A nanobody against a metal-dependent transcriptional regulator

The surface this nanobody covers is mostly helical, a mixture of tyrosines and charged side chains with a few loop residues. It belongs to a metal-dependent transcriptional regulator from Candidatus Naiadarchaeales, and the sequence shown may be just one domain. Every structure and binding effect here is computed rather than measured.

Target: MRKSEIESREMYLKAIYNIQRYEHRNARPVDVSKYLEVSKASVSEMVKKMRKQKLLVYKQGTAIRLTKQGLIGARKVTHHYKVLEDFFKRVLKLSEERAAKEACDLEHFFADDTITRLKRLTDTYSK

Starting nanobody: QVQLQESGGGLVQPGGSLRLSCAASGTSSLGLLSGWYRQAPGKERELVASIKFYGRRKYAESVEGRFTISRDNVKNTLYLQMNSLKPEDTAMYYCRDLLRDSWGQGTQVTVSS

Backbone model:
Amino acid sequence: MRKSEIESREMYLKAIYNIQRYEHRNARPVDVSKYLEVSKASVSEMVKKMRKQKLLVYKQGTAIRLTKQGLIGARKVTHHYKVLEDFFKRVLKLSEERAAKEACDLEHFFADDTITRLKRLTDTYSK
Amino acid sequence: QVQLQESGGGLVQPGGSLRLSCAASGTSSLGLLSGWYRQAPGKERELVASIKFYGRRKYAESVEGRFTISRDNVKNTLYLQMNSLKPEDTAMYYCRDLLRDSWGQGTQVTVSS
């Protein structure tokens, strides 16, 4: 699977998951389009791909629901983002805006073990 | 149901600064995508700035470098810091929850000598 496809898929997983978590409802395709600033056509294409990959369930006219596999992926990338953002803010003292930008740019590229080590460092350093 | 209340508008001289606030109240928190819009008399509402809960801020070209959007998730408050204000910034400013499609009532900003 190409690096750019992994990034795009993870962006969608994160968006769907966070909309559900913070808006207290399942995400609609229009919500994803607004949040990611991508066309409705692009959302439709990606949802079809992710449905074939068994990452979500979607029926036209309904909300998107993540499968167990989709939730695992969404929680992983969301966790990566949070750890990186915390590290940038608390250890590197980056501004809130820069920490968010760089965490968003980098969340896709770290192994889980690296993120675990970064979290441990951040928690110890900022005690 | 989110309820949004703007404050901080007023009259200011060119080159001045104002800080707008938007409180989300009731049982709601600020949503994942929040923003400020403005509407001058006879014009359509336009996006001024938006901010994601996780992610980047976005600005209209006309305000970039002069305005800063921020949010306080403990207070459930959205802010717009407006510096180097110009007469063309005169408008009614609205807070919006973009995913819930909810608007505040607005706060007037007038930039005049």
């Amino acid at each position: 699977m190409r690096k750019s496809e992994i990034e795009s898929r993870e962006m969608y997983l994160k968006a769907i998951y966070n909309i559900q978590r913070y808006e207290h409802r399942n995400a609609r395709p229009v919500d994803v389009s607004k949040y990611l600033e991508v066309s409705k056509a692009s959302v439709s294409e990606m949802v079809k791909k992710m449905r074939k990959q068994k990452l979500l369930v979607y029926k036209q006219g309904t909300a998107i629901r993540l499968t167990k596999q989709g939730l695992i992926g969404a929680r992983k990338v969301t966790h990566h983002y949070k750890v990186l953002e915390d590290f940038f803010k608390r250890v590197l003292k980056l501004s809130e805006e820069r920490a968010a930008k760089e965490a968003c740019d980098l969340e896709h590229f770290f192994a889980d073990d690296t993120i675990t080590r970064l979290k441990r460092l951040t928690d110890t350093y900022s005690k | 149901q989110v309820q949004l209340q703007e404050s901080g508008g007023g009259l200011v001289q060119p080159g001045g600064s104002l800080r707008l606030s938007c409180a989300a109240s009731g049982t709601s928190s600020l949503g994942l995508l929040s923003g400020w819009y403005r509407q001058a008399p006879g014009k359509e509402r336009e996006l001024v700035a938006s901010i994601k809960f996780y992610g980047r801020r976005k600005y209209a070209e006309s305000v970039e470098g002069r305005f800063t959007i921020s949010r306080d998730n403990v207070k459930n408050t959205l802010y717009l810091q407006m510096n180097s204000l110009k007469p063309e910034d005169t408008a009614m400013y609205y807070c919006r929850d973009l995913l819930r499609d909810s608007w505040g009532q607005g706060t007037q900003v007038t930039v005049s000598s």

Numbering runs sequentially along each chain, without an antibody scheme. Replacements are always in the binder, and each mutant is compared with the parent sequence, the best design up to that point.

1. Problem: Might the mutant with L33→M, L98→G and R100→T be expected to bind the target more poorly? Solution: Yes, poorer binding is expected. In CDR1, M33 keeps leucine's contact with the target's Y35 and adds K34. In CDR3, G98 loses a backbone hydrogen bond to K34, though the binder's L99 gains one, and the short, neutral T100 gives up arginine's salt bridge to the target's E23. No single replacement can be blamed. The parent stays.

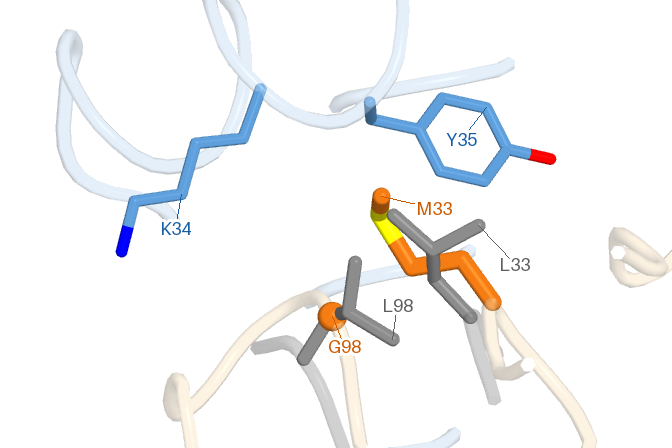
L33→M and L98→G near the target's K34 and Y35, with old side chains gray, new ones orange and target residues blue. Only one of the repeated predictions is pictured each time, with dashes for its possible hydrogen bonds; the text goes by what most predictions agree on, which may be fewer bonds.

2. Problem: Does L32→V help or hurt? Solution: It is predicted to help. Leucine in this CDR1 position lies against the target's N18, I19, Y22 and Y35. Valine trades N18 for contact with E23 and keeps the backbone hydrogen bond to that residue, while the binder's Y59 gains a hydrogen bond to the target's E97. A smaller hydrophobic group may fit this patch more comfortably. V32 joins the parent sequence.

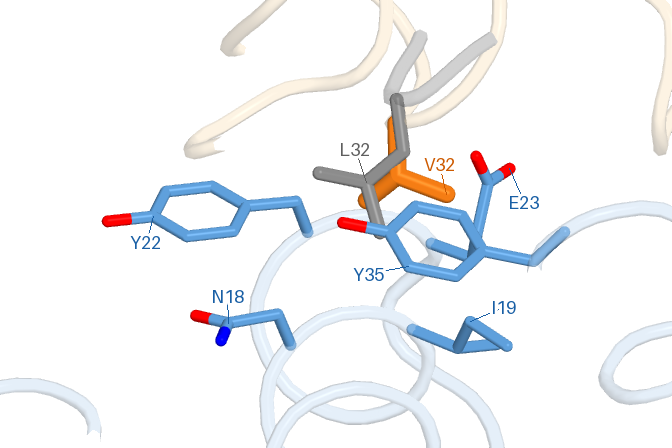
L32→V among the target's N18, I19, Y22, E23 and Y35.

3. Problem: Is R56→W harmful or helpful? Solution: Harmful, the prediction suggests. In CDR2, both side chains rest against the target's K101 and C104, but uncharged tryptophan cannot keep arginine's salt bridge to D105. The binder's R57 also loses its bridge to the target's E97. The ring apparently offers too little in return, and R56 stays.

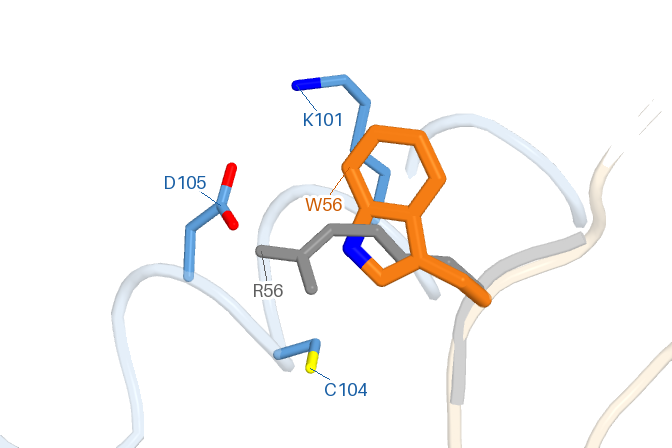
R56→W beside the target's K101, C104 and D105.

4. Problem: True or false: L99→E would cost the binder some of its binding. Solution: True, and the predicted loss is large, with no reliable bound arrangement found. In CDR3, L99 nestles against the target's I19, E23, D31 and K34. Glutamate would put a negative charge beside a hydrophobic residue and the acids, a likely mismatch. L99 stays.

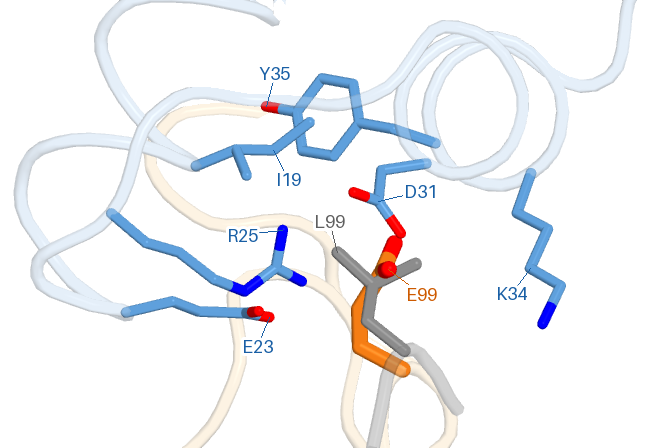
L99→E with the target's I19, E23, D31 and K34.

5. Problem: Should I prioritize F53→V when choosing which binders to make? Solution: Yes; predicted binding rises. Valine keeps this CDR2 position's contact with the target's Y22, so a ring seems unnecessary. The binder's V32 now reaches the target's N18, while R57 loses its salt bridge to the target's E97. These mixed changes do not clearly explain the gain. V53 is carried forward.

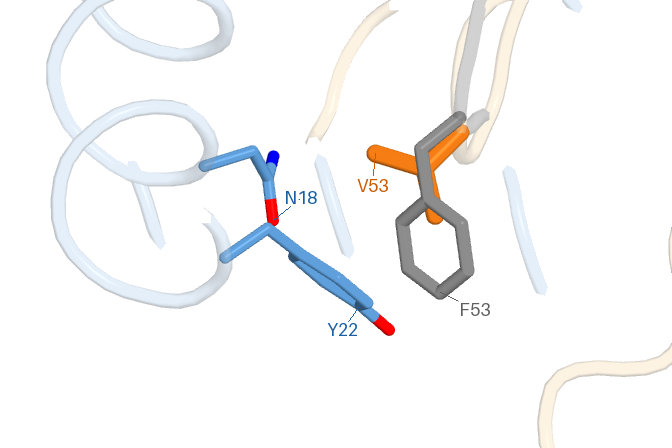
F53→V near the target's N18 and Y22.

6. Problem: Might the R100→H mutant be expected to bind more poorly? Solution: No; predicted binding is similar. Histidine exchanges the salt bridge to the target's E23 for a hydrogen bond, which suggests that a polar partner can suffice. The binder's K52 gains a bridge to the target's E37, while its Y54 loses close contact with the target's Y22. The parent keeps R100.

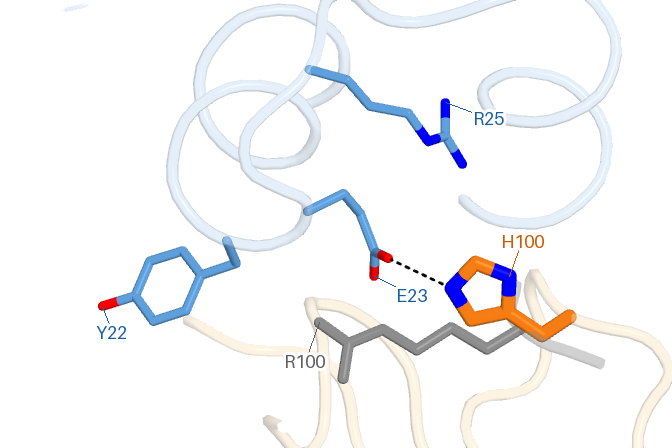
R100→H near the target's Y22, E23 and R25.

7. Problem: Do S29→A, L30→I and Y54→E together help or hurt? Solution: They hurt predicted binding. CDR1 positions 29 and 30 contribute little contact before or after. In CDR2, Y54 spreads across the target's N18, Y22, T78, Y81 and K82, hydrogen bonding to Y22 and K82. Glutamate covers less, touching K14 and Y81 and hydrogen bonding to Y35. The binder's R57 also loses its salt bridge to the target's E96. The cause is not isolated, and the parent stands.

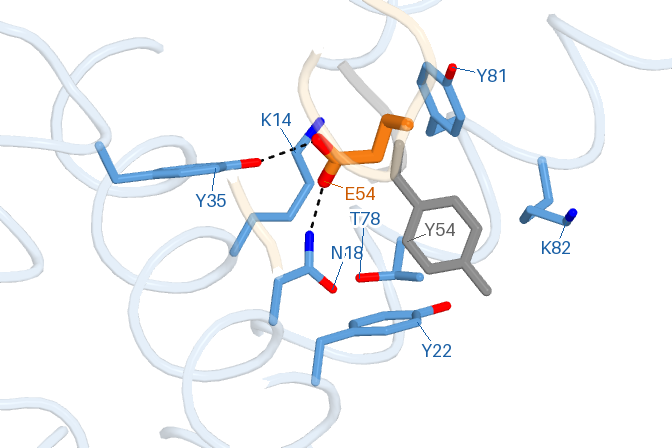
Y54→E among the target's K14, N18, Y22, Y35, T78, Y81 and K82.

8. Problem: Is combining L30→D, V32→L and R100→K harmful or helpful? Solution: Very harmful in the prediction, which finds no convincing complex. D30 adds charge where leucine had no lasting contact, L32 restores the bulkier starting residue by the target's I19 and Y35, and K100 shortens the partner of the target's E23. Leucine 32 was compatible with a modelled complex earlier, so it is unlikely to be the whole cause. None is kept.

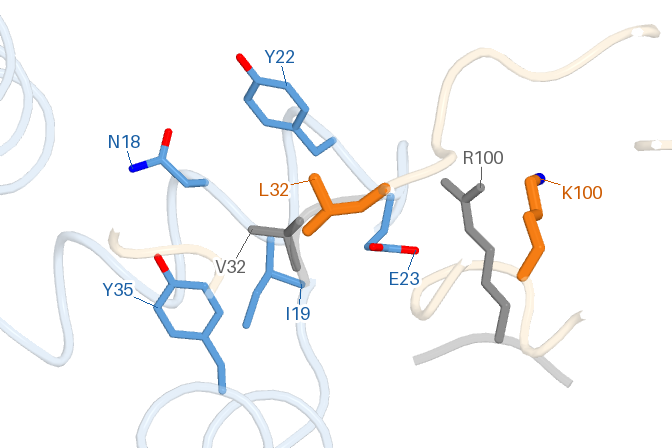
V32→L and R100→K laid onto the parent's pose, with the target's N18, I19, Y22, E23 and Y35.

9. Problem: True or false: V32→E, L99→I and R100→K would cost the binder some of its binding. Solution: True; predicted binding falls sharply, and the binder cannot be placed with confidence. E32 would bring an acid against the target's I19 and E23, a plausible clash of chemistry. However, I99 also reshapes the contact with the target's D31 and K34, and K100 appeared in the previous mutant too, so the blame is uncertain. The parent is unchanged.

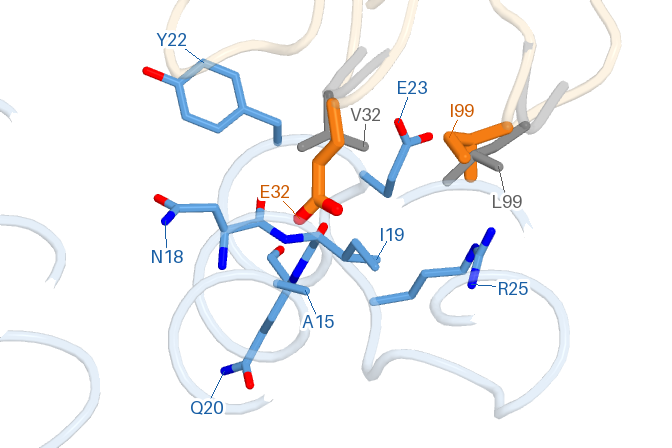
V32→E and L99→I laid onto the parent's pose, with the target's N18, I19, Y22 and E23.

10. Problem: Should I prioritize S29→Q? Solution: There is no particular reason to; predicted binding is about the same. Serine only grazes the target's Y22 and H24, and the longer glutamine settles against Y22. Extra contact at this edge seems to be worth little, and S29 remains.

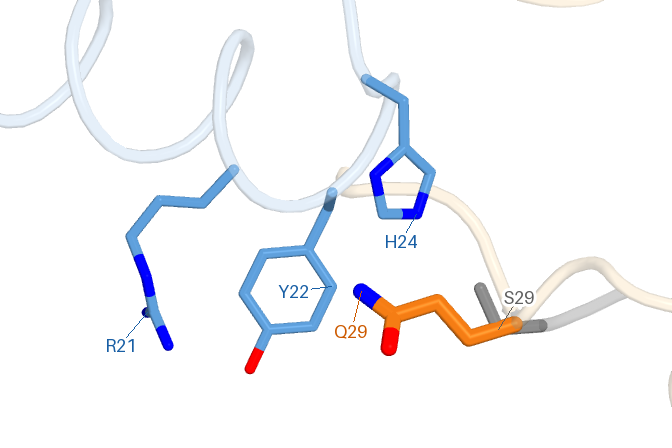
S29→Q near the target's R21, Y22 and H24.

11. Problem: Might the mutant with L33→R and Y54→E be expected to bind more poorly? Solution: No; it is predicted to bind better. Where leucine hardly met the target, R33 lies along Y35, hydrogen bonds to the K34 backbone and forms a salt bridge with E37. E54 again gives up tyrosine's broad contact, hydrogen bonding instead to the target's Y35 and Y81. Since E54 also appeared in the weaker mutant 7, R33 is the likelier source of the gain, though it is not tested alone. Both enter the parent sequence.

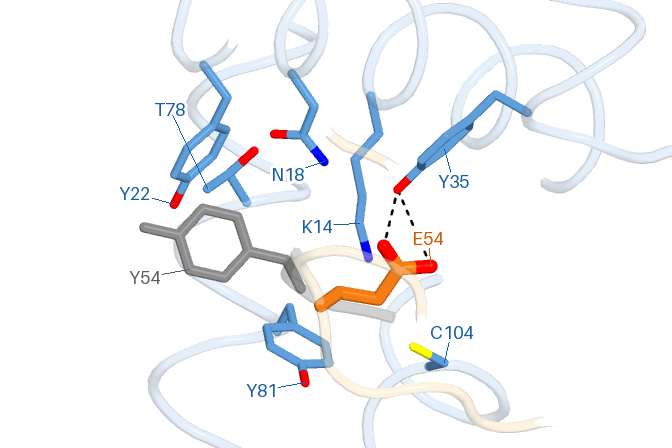
Y54→E among the target's K14, N18, Y22, Y35, T78, Y81 and C104.

12. Problem: Do L30→I and L98→I help or hurt? Solution: Neither, in the prediction. Position 30 loses a faint contact with the target's Y22, and position 98 still only brushes its K34. The binder's E54 gains a salt bridge to the target's K14, while V32 loses the target's N18. Such conservative swaps at the margin appear to be tolerated, but the parent stays.

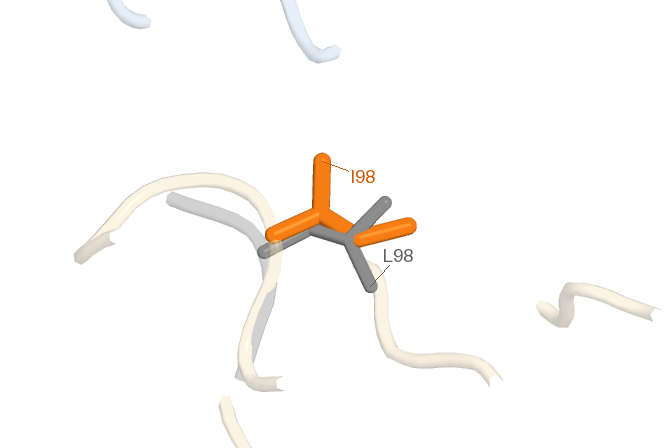
L98→I, with no target residue close enough to be drawn.

13. Problem: Is L30→I with R56→Y harmful or helpful? Solution: Harmful, according to the model. I30 again has no lasting contact. Tyrosine, like tryptophan earlier, stays against the target's K101 and C104 but forfeits the salt bridge to D105. As I30 was tolerated in mutant 12, that lost bridge is a reasonable suspect. Neither replacement is adopted.

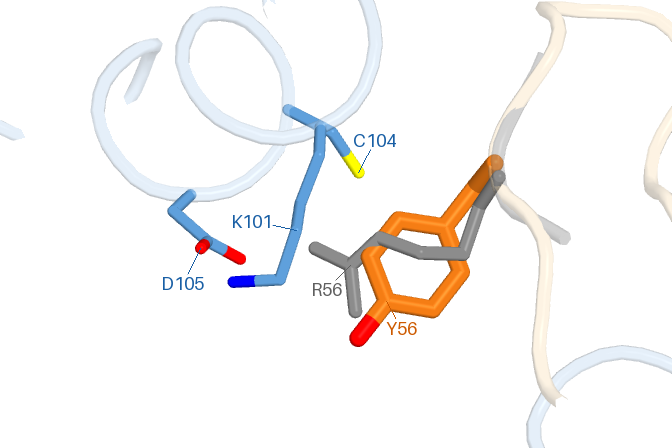
R56→Y beside the target's K101, C104 and D105.

14. Problem: True or false: G31→P, R56→Y and L98→I would cost the binder some of its binding. Solution: False; it gains predicted binding. P31 and I98 touch the target only lightly, like the residues they replace, and Y56 again lacks the bridge to D105, which is evidently dispensable here. The binder's L30 now lies against the target's Y22 with a hydrogen bond between their backbones, and E54 pairs with the target's K14. Rigid proline may hold CDR1 in a favorable shape, although its effect is not isolated. All three are carried forward.

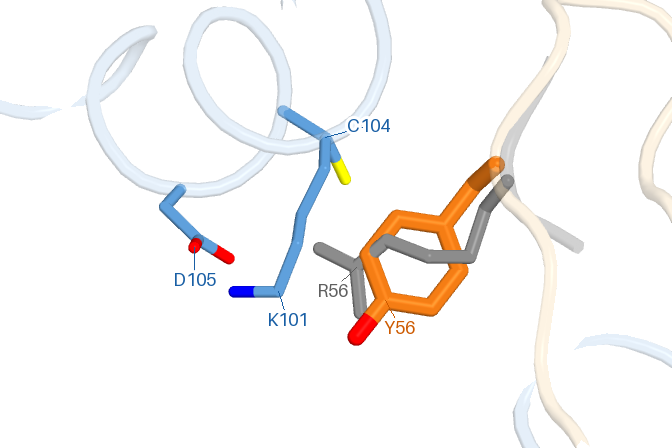
R56→Y with the target's K101, C104 and D105.

15. Problem: Should I prioritize the mutant with R33→K, K52→E and R100→H? Solution: No; predicted binding falls steeply. K33 keeps the salt bridge to the target's E37, and H100 hydrogen bonds to its E23 as in mutant 6. In CDR2, E52 still contacts the target's Y35 but loses lysine's hydrogen bond to that backbone. The binder's L30 also leaves the target's Y22. Charge reversal at 52, near the target's acidic E37, may contribute. The parent is retained.

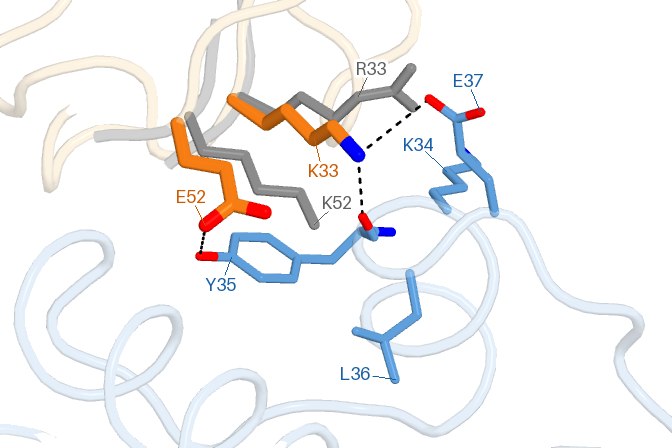
R33→K and K52→E beside the target's K34, Y35, L36 and E37.

16. Problem: Might the mutant with P31→S and Y56→E be expected to bind more poorly? Solution: Yes, weaker binding is predicted. S31 gains a hydrogen bond to the target's E23, yet the binder's L30 loses its hold on the target's Y22, consistent with proline shaping the loop. E56 touches the target's C104 but no longer K101, and brings an acid near D105. Either replacement could be responsible, and neither is kept.

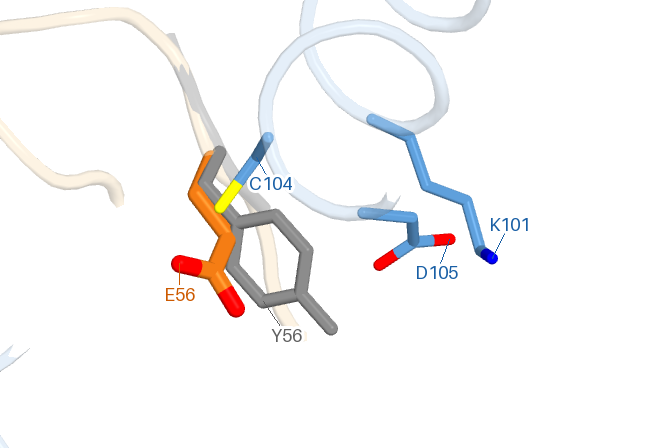
Y56→E beside the target's K101, C104 and D105.

17. Problem: Does K52→A help or hurt? Solution: It hurts predicted binding greatly. Lysine runs along the target's Y35 and hydrogen bonds to its backbone, whereas alanine scarcely reaches it. The binder's L30 and V32 also lose their backbone hydrogen bonds to the target's Y22 and E23. This suggests that K52 helps seat CDR1 as well as its own loop. K52 stays.

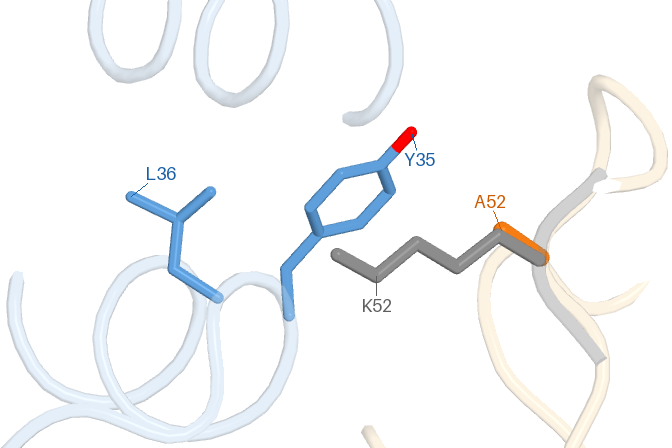
K52→A near the target's Y35 and L36.

The best design is mutant 14, which carries G31→P, L32→V, L33→R, F53→V, Y54→E, R56→Y and L98→I. Its modelled interface is confident, and its predicted binding is far better than that of the starting nanobody.

Final nanobody: QVQLQESGGGLVQPGGSLRLSCAASGTSSLPVRSGWYRQAPGKERELVASIKVEGYRKYAESVEGRFTISRDNVKNTLYLQMNSLKPEDTAMYYCRDILRDSWGQGTQVTVSS

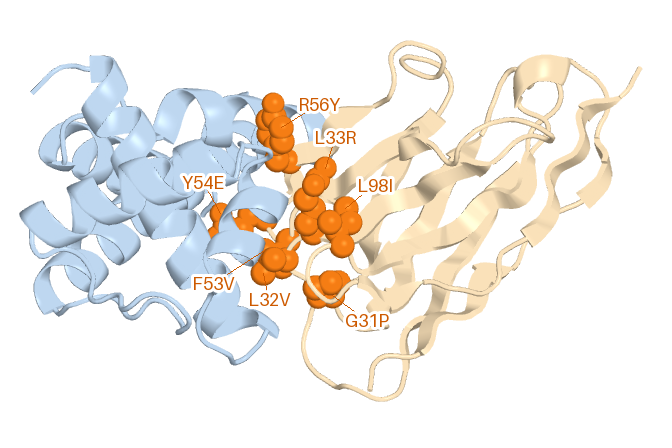
The whole final complex, with the target pale blue, the binder pale orange and side chains that differ from the start as orange spheres.

What does this target want from a binder? The predictions favor compact hydrophobic side chains at binder positions 32 and 53, against the target's I19, Y22 and Y35 patch, and leucine at 99, by its I19, D31 and K34. They favor lysine at 52 to reach the target's Y35 backbone, and a hydrogen bond donor such as arginine or histidine at 100 to meet its E23. With less certainty, since each arrived with other replacements, they favor arginine at 33 for the target's E37 and proline at 31 to shape CDR1.

The binder's E54, paired with the target's K14 and R21 in the final model, and its Y56, against K101 and C104, appear in both better and worse mutants, so their value seems to depend on the rest of the sequence. Position 29 and conservative swaps at 30 and 98 offer little. The predictions argue most clearly against an acid at 99, alanine at 52 and tryptophan at 56. More tentatively, they discourage acids at 30, 32, 52 and 56, and lysine at 100.